Mutating an antibody against a thioredoxin-like protein

The target is a thioredoxin-like protein from Hyloidea: MAIEHIQDKASMERCIQEAGGKLVVISFISPTCRYCRMLMTYLENLNQEMRGVIFRKVDINASPDLMDEYNIHSVPYTYLVKNGQLQNQVKGADEESLINRIMELKD

The starting antibody Fv, numbered sequentially along its heavy (H:) and light (L:) chains, is: VH: EVKLEESGGGLVQPGGSMKLSCAASGFDFDFAPMDWVRQSPEKGLEWVAEIPDKKYGYATNYAESVKGRFTISRDDSRSVVYLQMNNLKPEDTGIYYCTGWDSLYWGQGTTLTVSS VL: DIVLTQSPASLAVSLGQRATISCRASESVIDGDIDVLNWFQQKAGQPPKFLIYAASKLKSGVPARFSGSGSGTDFSLIIHPVEEDDTAVYFCQQSLKVPYTFGGGTKLEIK

This is the structural model for those sequences.
Amino acid sequence: MAIEHIQDKASMERCIQEAGGKLVVISFISPTCRYCRMLMTYLENLNQEMRGVIFRKVDINASPDLMDEYNIHSVPYTYLVKNGQLQNQVKGADEESLINRIMELKD
Amino acid sequence: EVKLEESGGGLVQPGGSMKLSCAASGFDFDFAPMDWVRQSPEKGLEWVAEIPDKKYGYATNYAESVKGRFTISRDDSRSVVYLQMNNLKPEDTGIYYCTGWDSLYWGQGTTLTVSS
Amino acid sequence: DIVLTQSPASLAVSLGQRATISCRASESVIDGDIDVLNWFQQKAGQPPKFLIYAASKLKSGVPARFSGSGSGTDFSLIIHPVEEDDTAVYFCQQSLKVPYTFGGGTKLEIK
Repeated sequence: MAIEHIQDKASMERCIQEAGGKLVVISFISPTCRYCRMLMTYLENLNQEMRGVIFRKVDINASPDLMDEYNIHSVPYTYLVKNGQLQNQVKGADEESLINRIMELKD
Repeated sequence: EVKLEESGGGLVQPGGSMKLSCAASGFDFDFAPMDWVRQSPEKGLEWVAEIPDKKYGYATNYAESVKGRFTISRDDSRSVVYLQMNNLKPEDTGIYYCTGWDSLYWGQGTTLTVSS
Repeated sequence: DIVLTQSPASLAVSLGQRATISCRASESVIDGDIDVLNWFQQKAGQPPKFLIYAASKLKSGVPARFSGSGSGTDFSLIIHPVEEDDTAVYFCQQSLKVPYTFGGGTKLEIK
């Protein structure tokens, strides 16, 4: 049950629209970046534990248009979206900030 | 658009010093790990040094061939990475590239020549 | 240090044919499920340009005639069909751990 890639704008919009009130955690990453790989290992564990939260990733090397669309200028970068609305964002591999924000928003 | 622009290269005698600069724009520099990579005909591409972003305490790492002689640093307020190079040797001759996010982005390079 | 050995050092290929470049790592470059092995193209007078990451994934904008394969320690860059614009030096790189290391390069020429 690995975290699923979002590859284009249509898939991103569909994911957000179909979330059904669940928190959506979207991480913009590059597999070439050591800190991105560290963050993704952490998030894969959360994904297994938190069935009520939707985790997704965007590979910026494959989908640079999504970086532009969402005004992303660094990786890793995580958006927290609920009911179609951006609720919070976390720059960098800041696991503590990310879990705190997820716990605030997931219910 | 990401832009990395190196400067400060030139001709220097063995044992001398030189400081390279890399001006960055088009991204959140504060959250970008930065590196120097050099290239010479004899040794090809060699990673020289890294400086992670603030979250990781700016904990630098160096290639063994430059430890104790080179110092990487950064000024996040100016979006600049530096490479201070001391006790230069002929084998340090090459093109020095500034790179970001583990070689994802590259500058155009600045040339250092260490020769009598 | 992870040593990357490329072969051949130079390669001449006819237009439209297949070029295969090998990269062997002295130890595994896997981090979880990701082979942290990248391929770069460098044309004369330019910095290296990112082509392939994670052994086999194409960076956006790179033509589909470029492909990467392999896992663990043995990797290949394949160019098929070769075009005139492909004249360059090609490097593999591991970015798994410091010191990050590069292969010695392979010069591709079109005969």

Every structure and outcome here is a computed prediction, and no affinity has been measured.

What happens if we change H:aspartate 28 to glycine and L:isoleucine 34 to valine? The mutant scores far below its parent, the starting design. Glycine keeps the backbone hydrogen bond to target His73 but gives up packing on His73 and Ser74 and a salt bridge to Lys91. The shorter valine no longer rests on Arg37. Either loss could contribute.

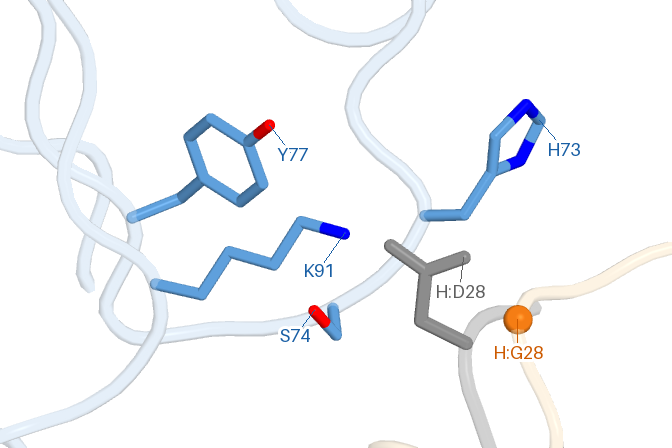
H:aspartate 28 to glycine near target His73, Ser74, Tyr77 and Lys91, with the old side chain gray, the new one orange and the target blue. In every panel, a dashed line is a polar contact in that particular model; the text follows the consensus of the predictions, so the two can differ.

What about H:tyrosine 56 to phenylalanine with H:aspartate 102 to asparagine? The modelled interaction gets much weaker. Phenylalanine still lies against target Tyr35 and adds Ala93, while asparagine keeps the hydrogen bond to Arg34's backbone. The contacts do not explain the drop, though a hydroxyl and a negative charge are gone.

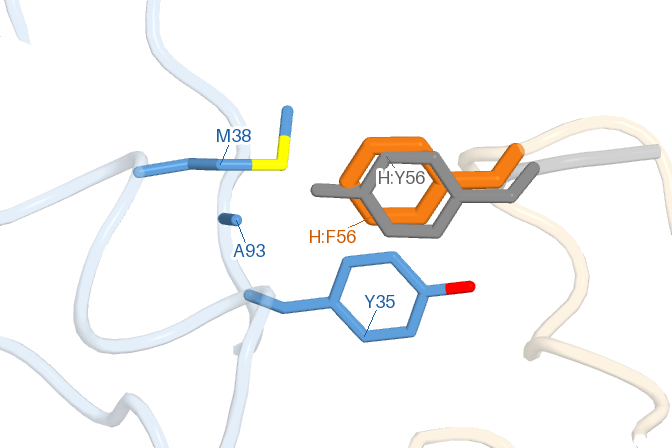
H:tyrosine 56 to phenylalanine, with target Tyr35, Met38 and Ala93.

Suppose we change H:glutamate 50 to leucine, L:aspartate 31 to asparagine and L:serine 60 to aspartate? The predicted effect is strongly negative. The salt bridges to target Arg34 and Arg37 disappear, although asparagine still hydrogen-bonds to Arg37. L:Asp60 keeps its backbone bond to Asn61 but leaves Ala62. Losing the arginines' charged partners is a plausible cause.

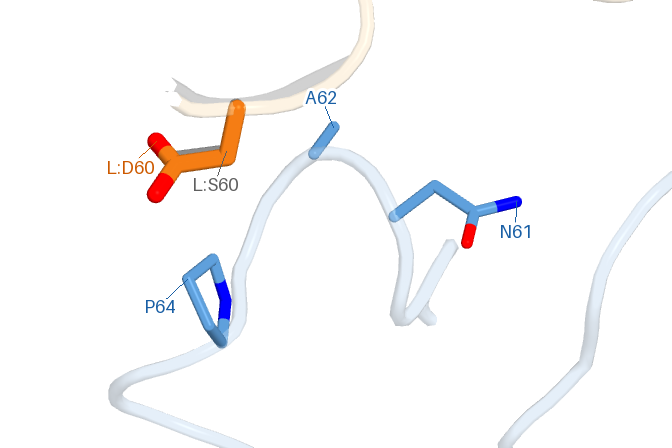
L:serine 60 to aspartate, with target Asn61, Ala62 and Pro64.

How do H:aspartate 28 to histidine, H:tryptophan 101 to tyrosine and H:leucine 104 to glutamine fare together? They underperform badly in silico, and no reliable pose emerges. The parent's tryptophan lies against target Cys33, Ser74 and Val75, a surface that a smaller ring may cover poorly. The acid facing Lys91 also goes, so the cause remains open.

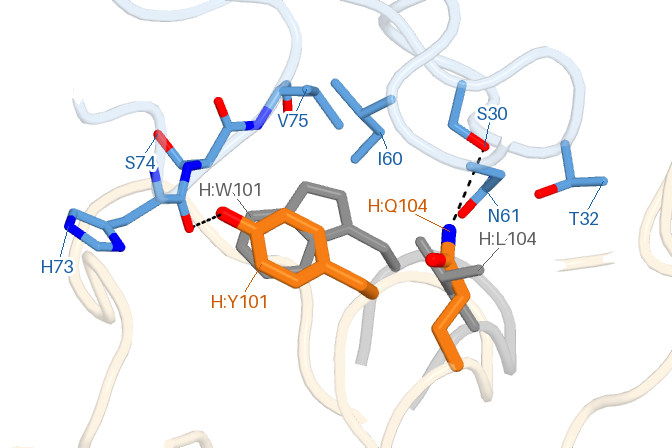
H:tryptophan 101 to tyrosine and H:leucine 104 to glutamine, with target Ser30, Thr32, Ile60, Asn61, His73, Ser74 and Val75.

What follows from H:phenylalanine 27 to serine and H:phenylalanine 31 to glycine? The mutant scores below the parent. Glycine has nothing to replace the ring that leaned on target Lys91. H:Ser27 now meets His73, while H:Asp28 loses its hold on His73 and Ser74, suggesting a rearranged loop.

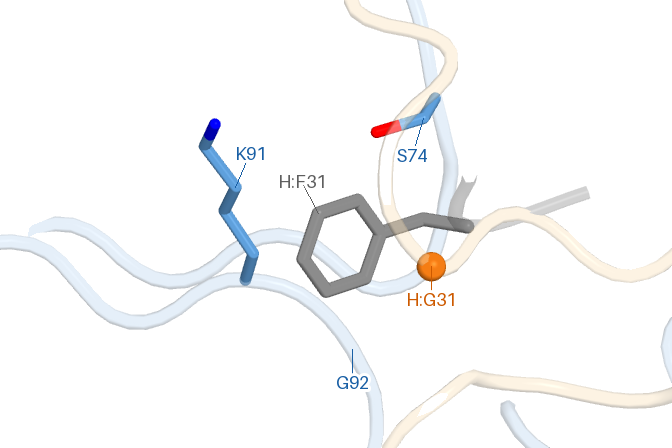
H:phenylalanine 31 to glycine, with target Ser74, Lys91 and Gly92.

And H:tyrosine 56 to tryptophan, H:aspartate 102 to glutamate and L:tyrosine 53 to arginine? The predicted effect is heavily negative, with no trustworthy pose. In the parent, L:Tyr53 covers target Pro31, Thr32 and Asn61 and hydrogen-bonds to Asp59. Arginine may fit that patch poorly, but the enlarged heavy-chain residues could also be responsible.

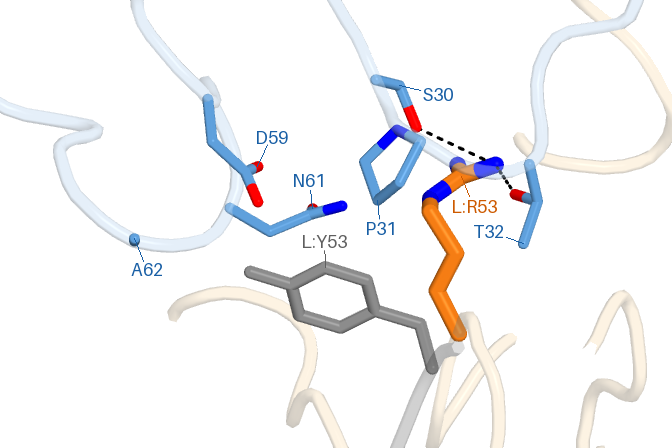
L:tyrosine 53 to arginine, with target Ser30, Pro31, Thr32, Asp59, Asn61 and Ala62.

What if we change H:alanine 32 to threonine and H:tyrosine 56 to glutamine? This mutant outperforms the parent in silico and replaces it. Glutamine still meets target Tyr35, so that contact needs no ring, and threonine brushes His73 and Ser74. H:Asp28 gains a hydrogen bond to Ser74, and H:Trp101 trades Cys33 for Ile60 and Met67. This resettling may outweigh the lost hydrogen bonds from H:Trp101 and H:Asp102 to the target backbone.

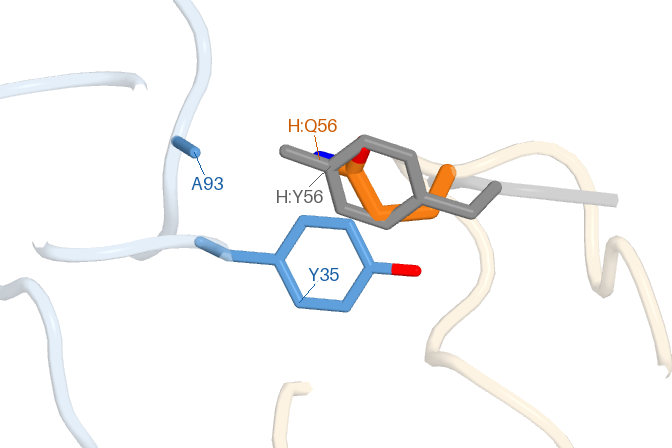
H:tyrosine 56 to glutamine, with target Tyr35 and Ala93.

What does H:leucine 104 to isoleucine do alone? The modelled interaction gets stronger, and the mutation is carried forward. Leucine only grazes target Asn61, and isoleucine grazes Ser30 as well. Such faint contacts explain little, though branching nearer the backbone may help shape the loop.

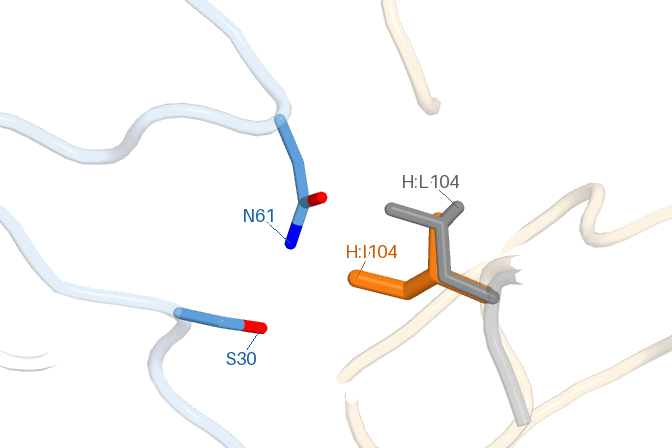
H:leucine 104 to isoleucine, with target Ser30 and Asn61.

How about H:proline 33 to leucine, H:lysine 55 to leucine and H:serine 103 to leucine? The mutant scores above the parent and takes its place. H:Leu33 keeps the contact with target Tyr35. H:Leu55 gives up a salt bridge to Asp94 but lies against both Gly92 and Asp94, while H:Leu103 makes no lasting contact. L:Tyr100 gains a hydrogen bond to Arg34. Better nonpolar packing may help, but no single leucine can be credited.

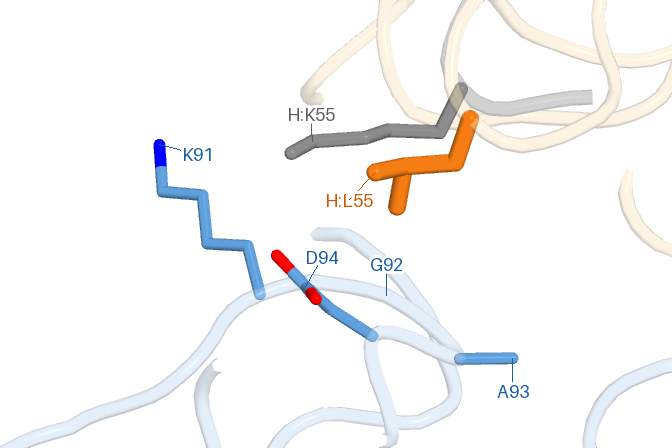
H:lysine 55 to leucine, with target Lys91, Gly92, Ala93 and Asp94.

What comes of H:glycine 26 to serine, H:aspartate 28 to leucine and H:aspartate 102 to histidine? The mutant scores far below the parent and cannot be placed with confidence. Leucine cannot supply the side-chain bonds to target Ser74 and Lys91. Histidine may crowd the spot where this parent's H:Asp102 touches Cys33 and bonds to Arg34's backbone.

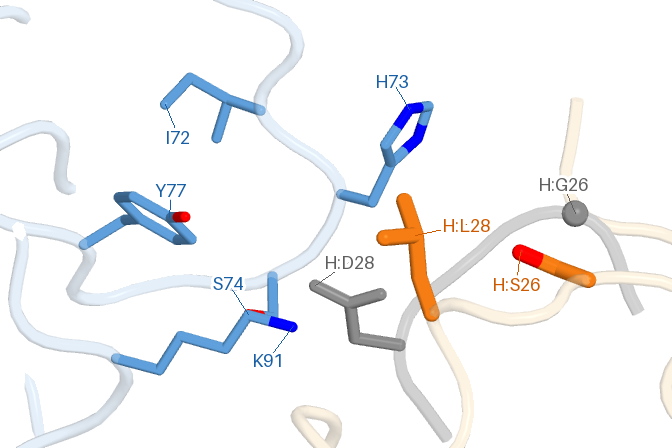
H:aspartate 28 to leucine and H:glycine 26 to serine, laid onto the parent's pose, with target Ile72, His73, Ser74, Tyr77 and Lys91.

Where do H:phenylalanine 31 to valine and L:leucine 58 to isoleucine leave us? The prediction is essentially unchanged, so the parent stays. Valine still leans on target Lys91, suggesting that a modest nonpolar side chain suffices. The light-chain change costs only a glancing contact with Asn61.

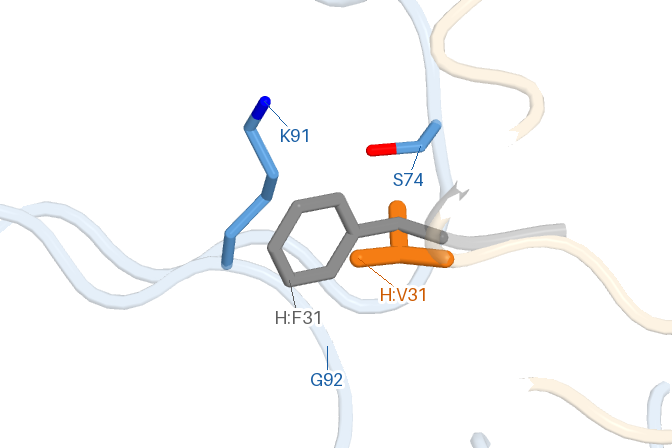
H:phenylalanine 31 to valine, with target Ser74, Lys91 and Gly92.

What does H:aspartate 102 to tyrosine do by itself? The modelled interaction gets far weaker. The antibody adopts a different pose, with tyrosine against target Ser30, Ile60 and Val75 instead of Cys33 and Arg34. The original site probably cannot accommodate a large, uncharged ring.

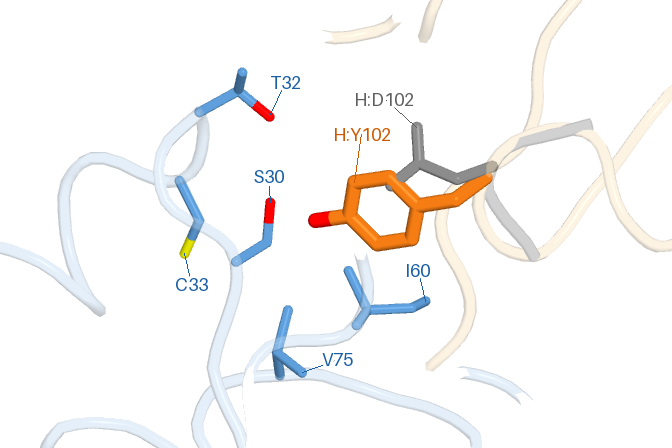
H:aspartate 102 to tyrosine, with the parent laid onto the new pose, near target Ser30, Thr32, Cys33, Ile60 and Val75.

And L:leucine 96 to lysine with L:tyrosine 100 to leucine? The mutant scores level with the parent and is not kept. Their hydrogen bonds to target Arg37 and Arg34 disappear, as does H:Asp102's bond to Arg34. L:Ile34 settles against Pro31 and Arg37, perhaps compensating.

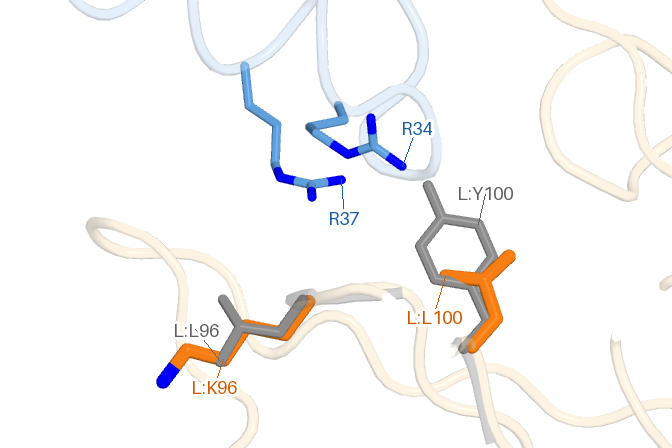
L:leucine 96 to lysine and L:tyrosine 100 to leucine, with target Arg34 and Arg37.

Suppose we combine H:aspartate 102 to serine, L:valine 36 to lysine and L:valine 98 to tryptophan? The mutant underperforms by a wide margin in silico, without a dependable pose. L:Val36 sits against target Thr32 and Arg37, where lysine would bring like charges together. The lost acid and the added bulk near Arg34 are also suspects.

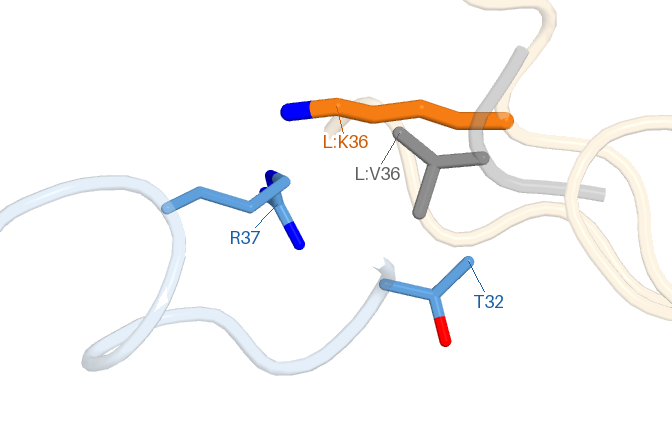
L:valine 36 to lysine, laid onto the parent's pose, with target Thr32 and Arg37.

What about L:isoleucine 34 to leucine and L:tyrosine 53 to phenylalanine? The predicted effect is negative. Leucine gains packing on target Pro31 and Arg37. Phenylalanine keeps the ring's contacts but cannot hydrogen-bond to Asp59. H:Asp102 also loses its bond to Arg34, but since that loss has been tolerated before, the missing hydroxyl seems the likelier cause.

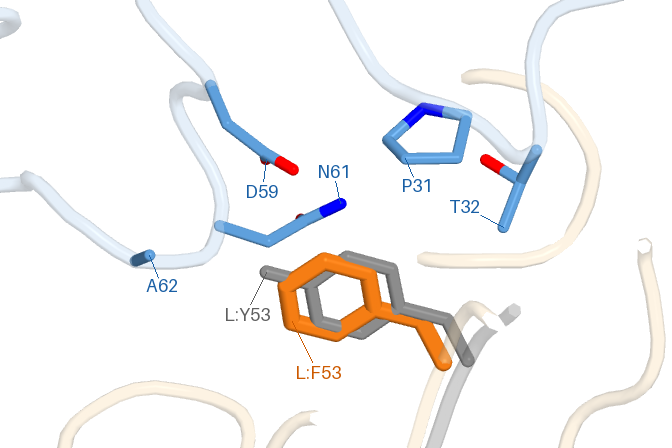
L:tyrosine 53 to phenylalanine, with target Pro31, Thr32, Asp59, Asn61 and Ala62.

How does L:lysine 57 to histidine fare? The modelled interaction holds steady, and the parent stays. Lysine only skims target Asp59, so little seems lost when histidine makes no stable contact.

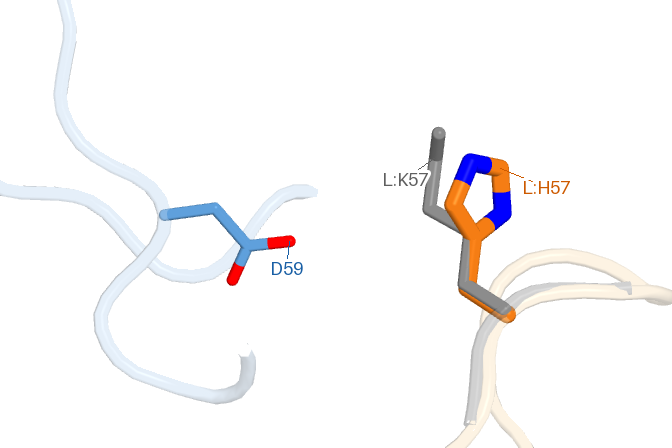
L:lysine 57 to histidine, with target Asp59.

What happens with H:phenylalanine 31 to tyrosine, H:proline 52 to alanine and L:leucine 96 to valine? The predicted effect is neutral, and none is retained. Tyrosine still meets target Lys91, and alanine still meets Tyr35. The backbone bond from L:Leu96 to Arg37 fades, again at no apparent cost.

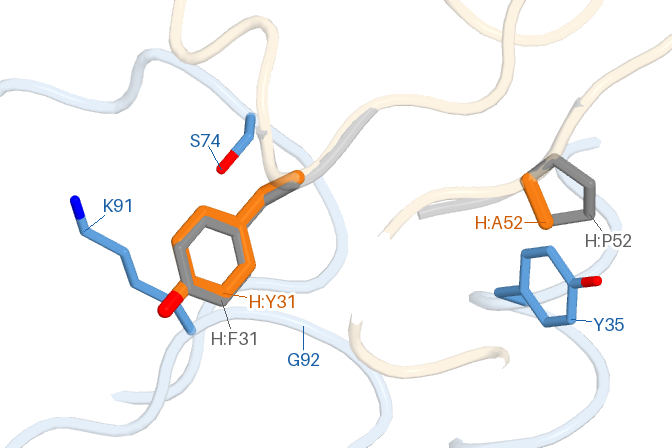
H:phenylalanine 31 to tyrosine and H:proline 52 to alanine, with target Tyr35, Ser74, Lys91 and Gly92.

And L:isoleucine 34 to valine with L:serine 95 to alanine? The mutant scores about the same as the parent, which stays. Valine brushes target Pro31 and Thr32 as isoleucine does, and the backbone bond from L:Ser95 to Arg37 appears dispensable. Valine's acceptance here points toward the loss of H:Asp28 as the first mutant's problem, although the parents differ.

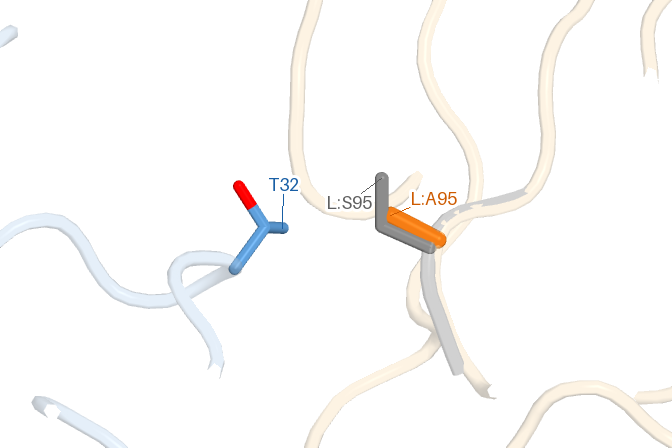
L:serine 95 to alanine, with target Thr32.

The best design overall carries H:Thr32, H:Leu33, H:Leu55, H:Gln56, H:Leu103 and H:Ile104, and it far outperforms the start in silico, with a confidently predicted interface: VH: EVKLEESGGGLVQPGGSMKLSCAASGFDFDFTLMDWVRQSPEKGLEWVAEIPDKLQGYATNYAESVKGRFTISRDDSRSVVYLQMNNLKPEDTGIYYCTGWDLIYWGQGTTLTVSS VL: DIVLTQSPASLAVSLGQRATISCRASESVIDGDIDVLNWFQQKAGQPPKFLIYAASKLKSGVPARFSGSGSGTDFSLIIHPVEEDDTAVYFCQQSLKVPYTFGGGTKLEIK

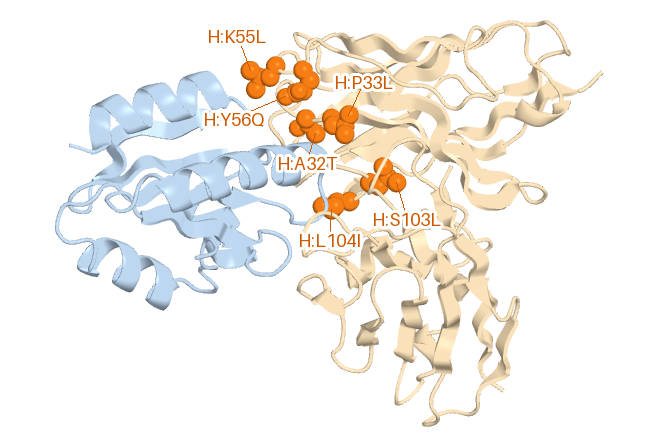
The whole final complex, with the target pale blue, the binder pale orange and side chains that differ from the start as orange spheres.

What, then, does this target want? The predictions favor acids facing its basic residues: H:Asp28 at Lys91, H:Glu50 at Arg34 and L:Asp31 at Arg37, although each is tested only alongside other mutations. They favor H:Asp102 beside Cys33 and Arg34, since every mutant replacing it scores far lower. They also favor the broad ring of H:Trp101 across Ile60, Met67 and His73 to Val75, and L:Tyr53 with its hydroxyl on Asp59.

Around target Tyr35 and Gly92 to Asp94, the models prefer the combination of H:Leu33, H:Leu55 and H:Gln56, which does without a salt bridge to Asp94. Isoleucine beats leucine at H:104, and valine, phenylalanine or tyrosine serves at H:31. The changes to avoid, on these predictions, are removing the acids, putting a bulky ring at H:102, stripping the side chain from H:31 and, more tentatively, placing lysine at L:36 beside Arg37.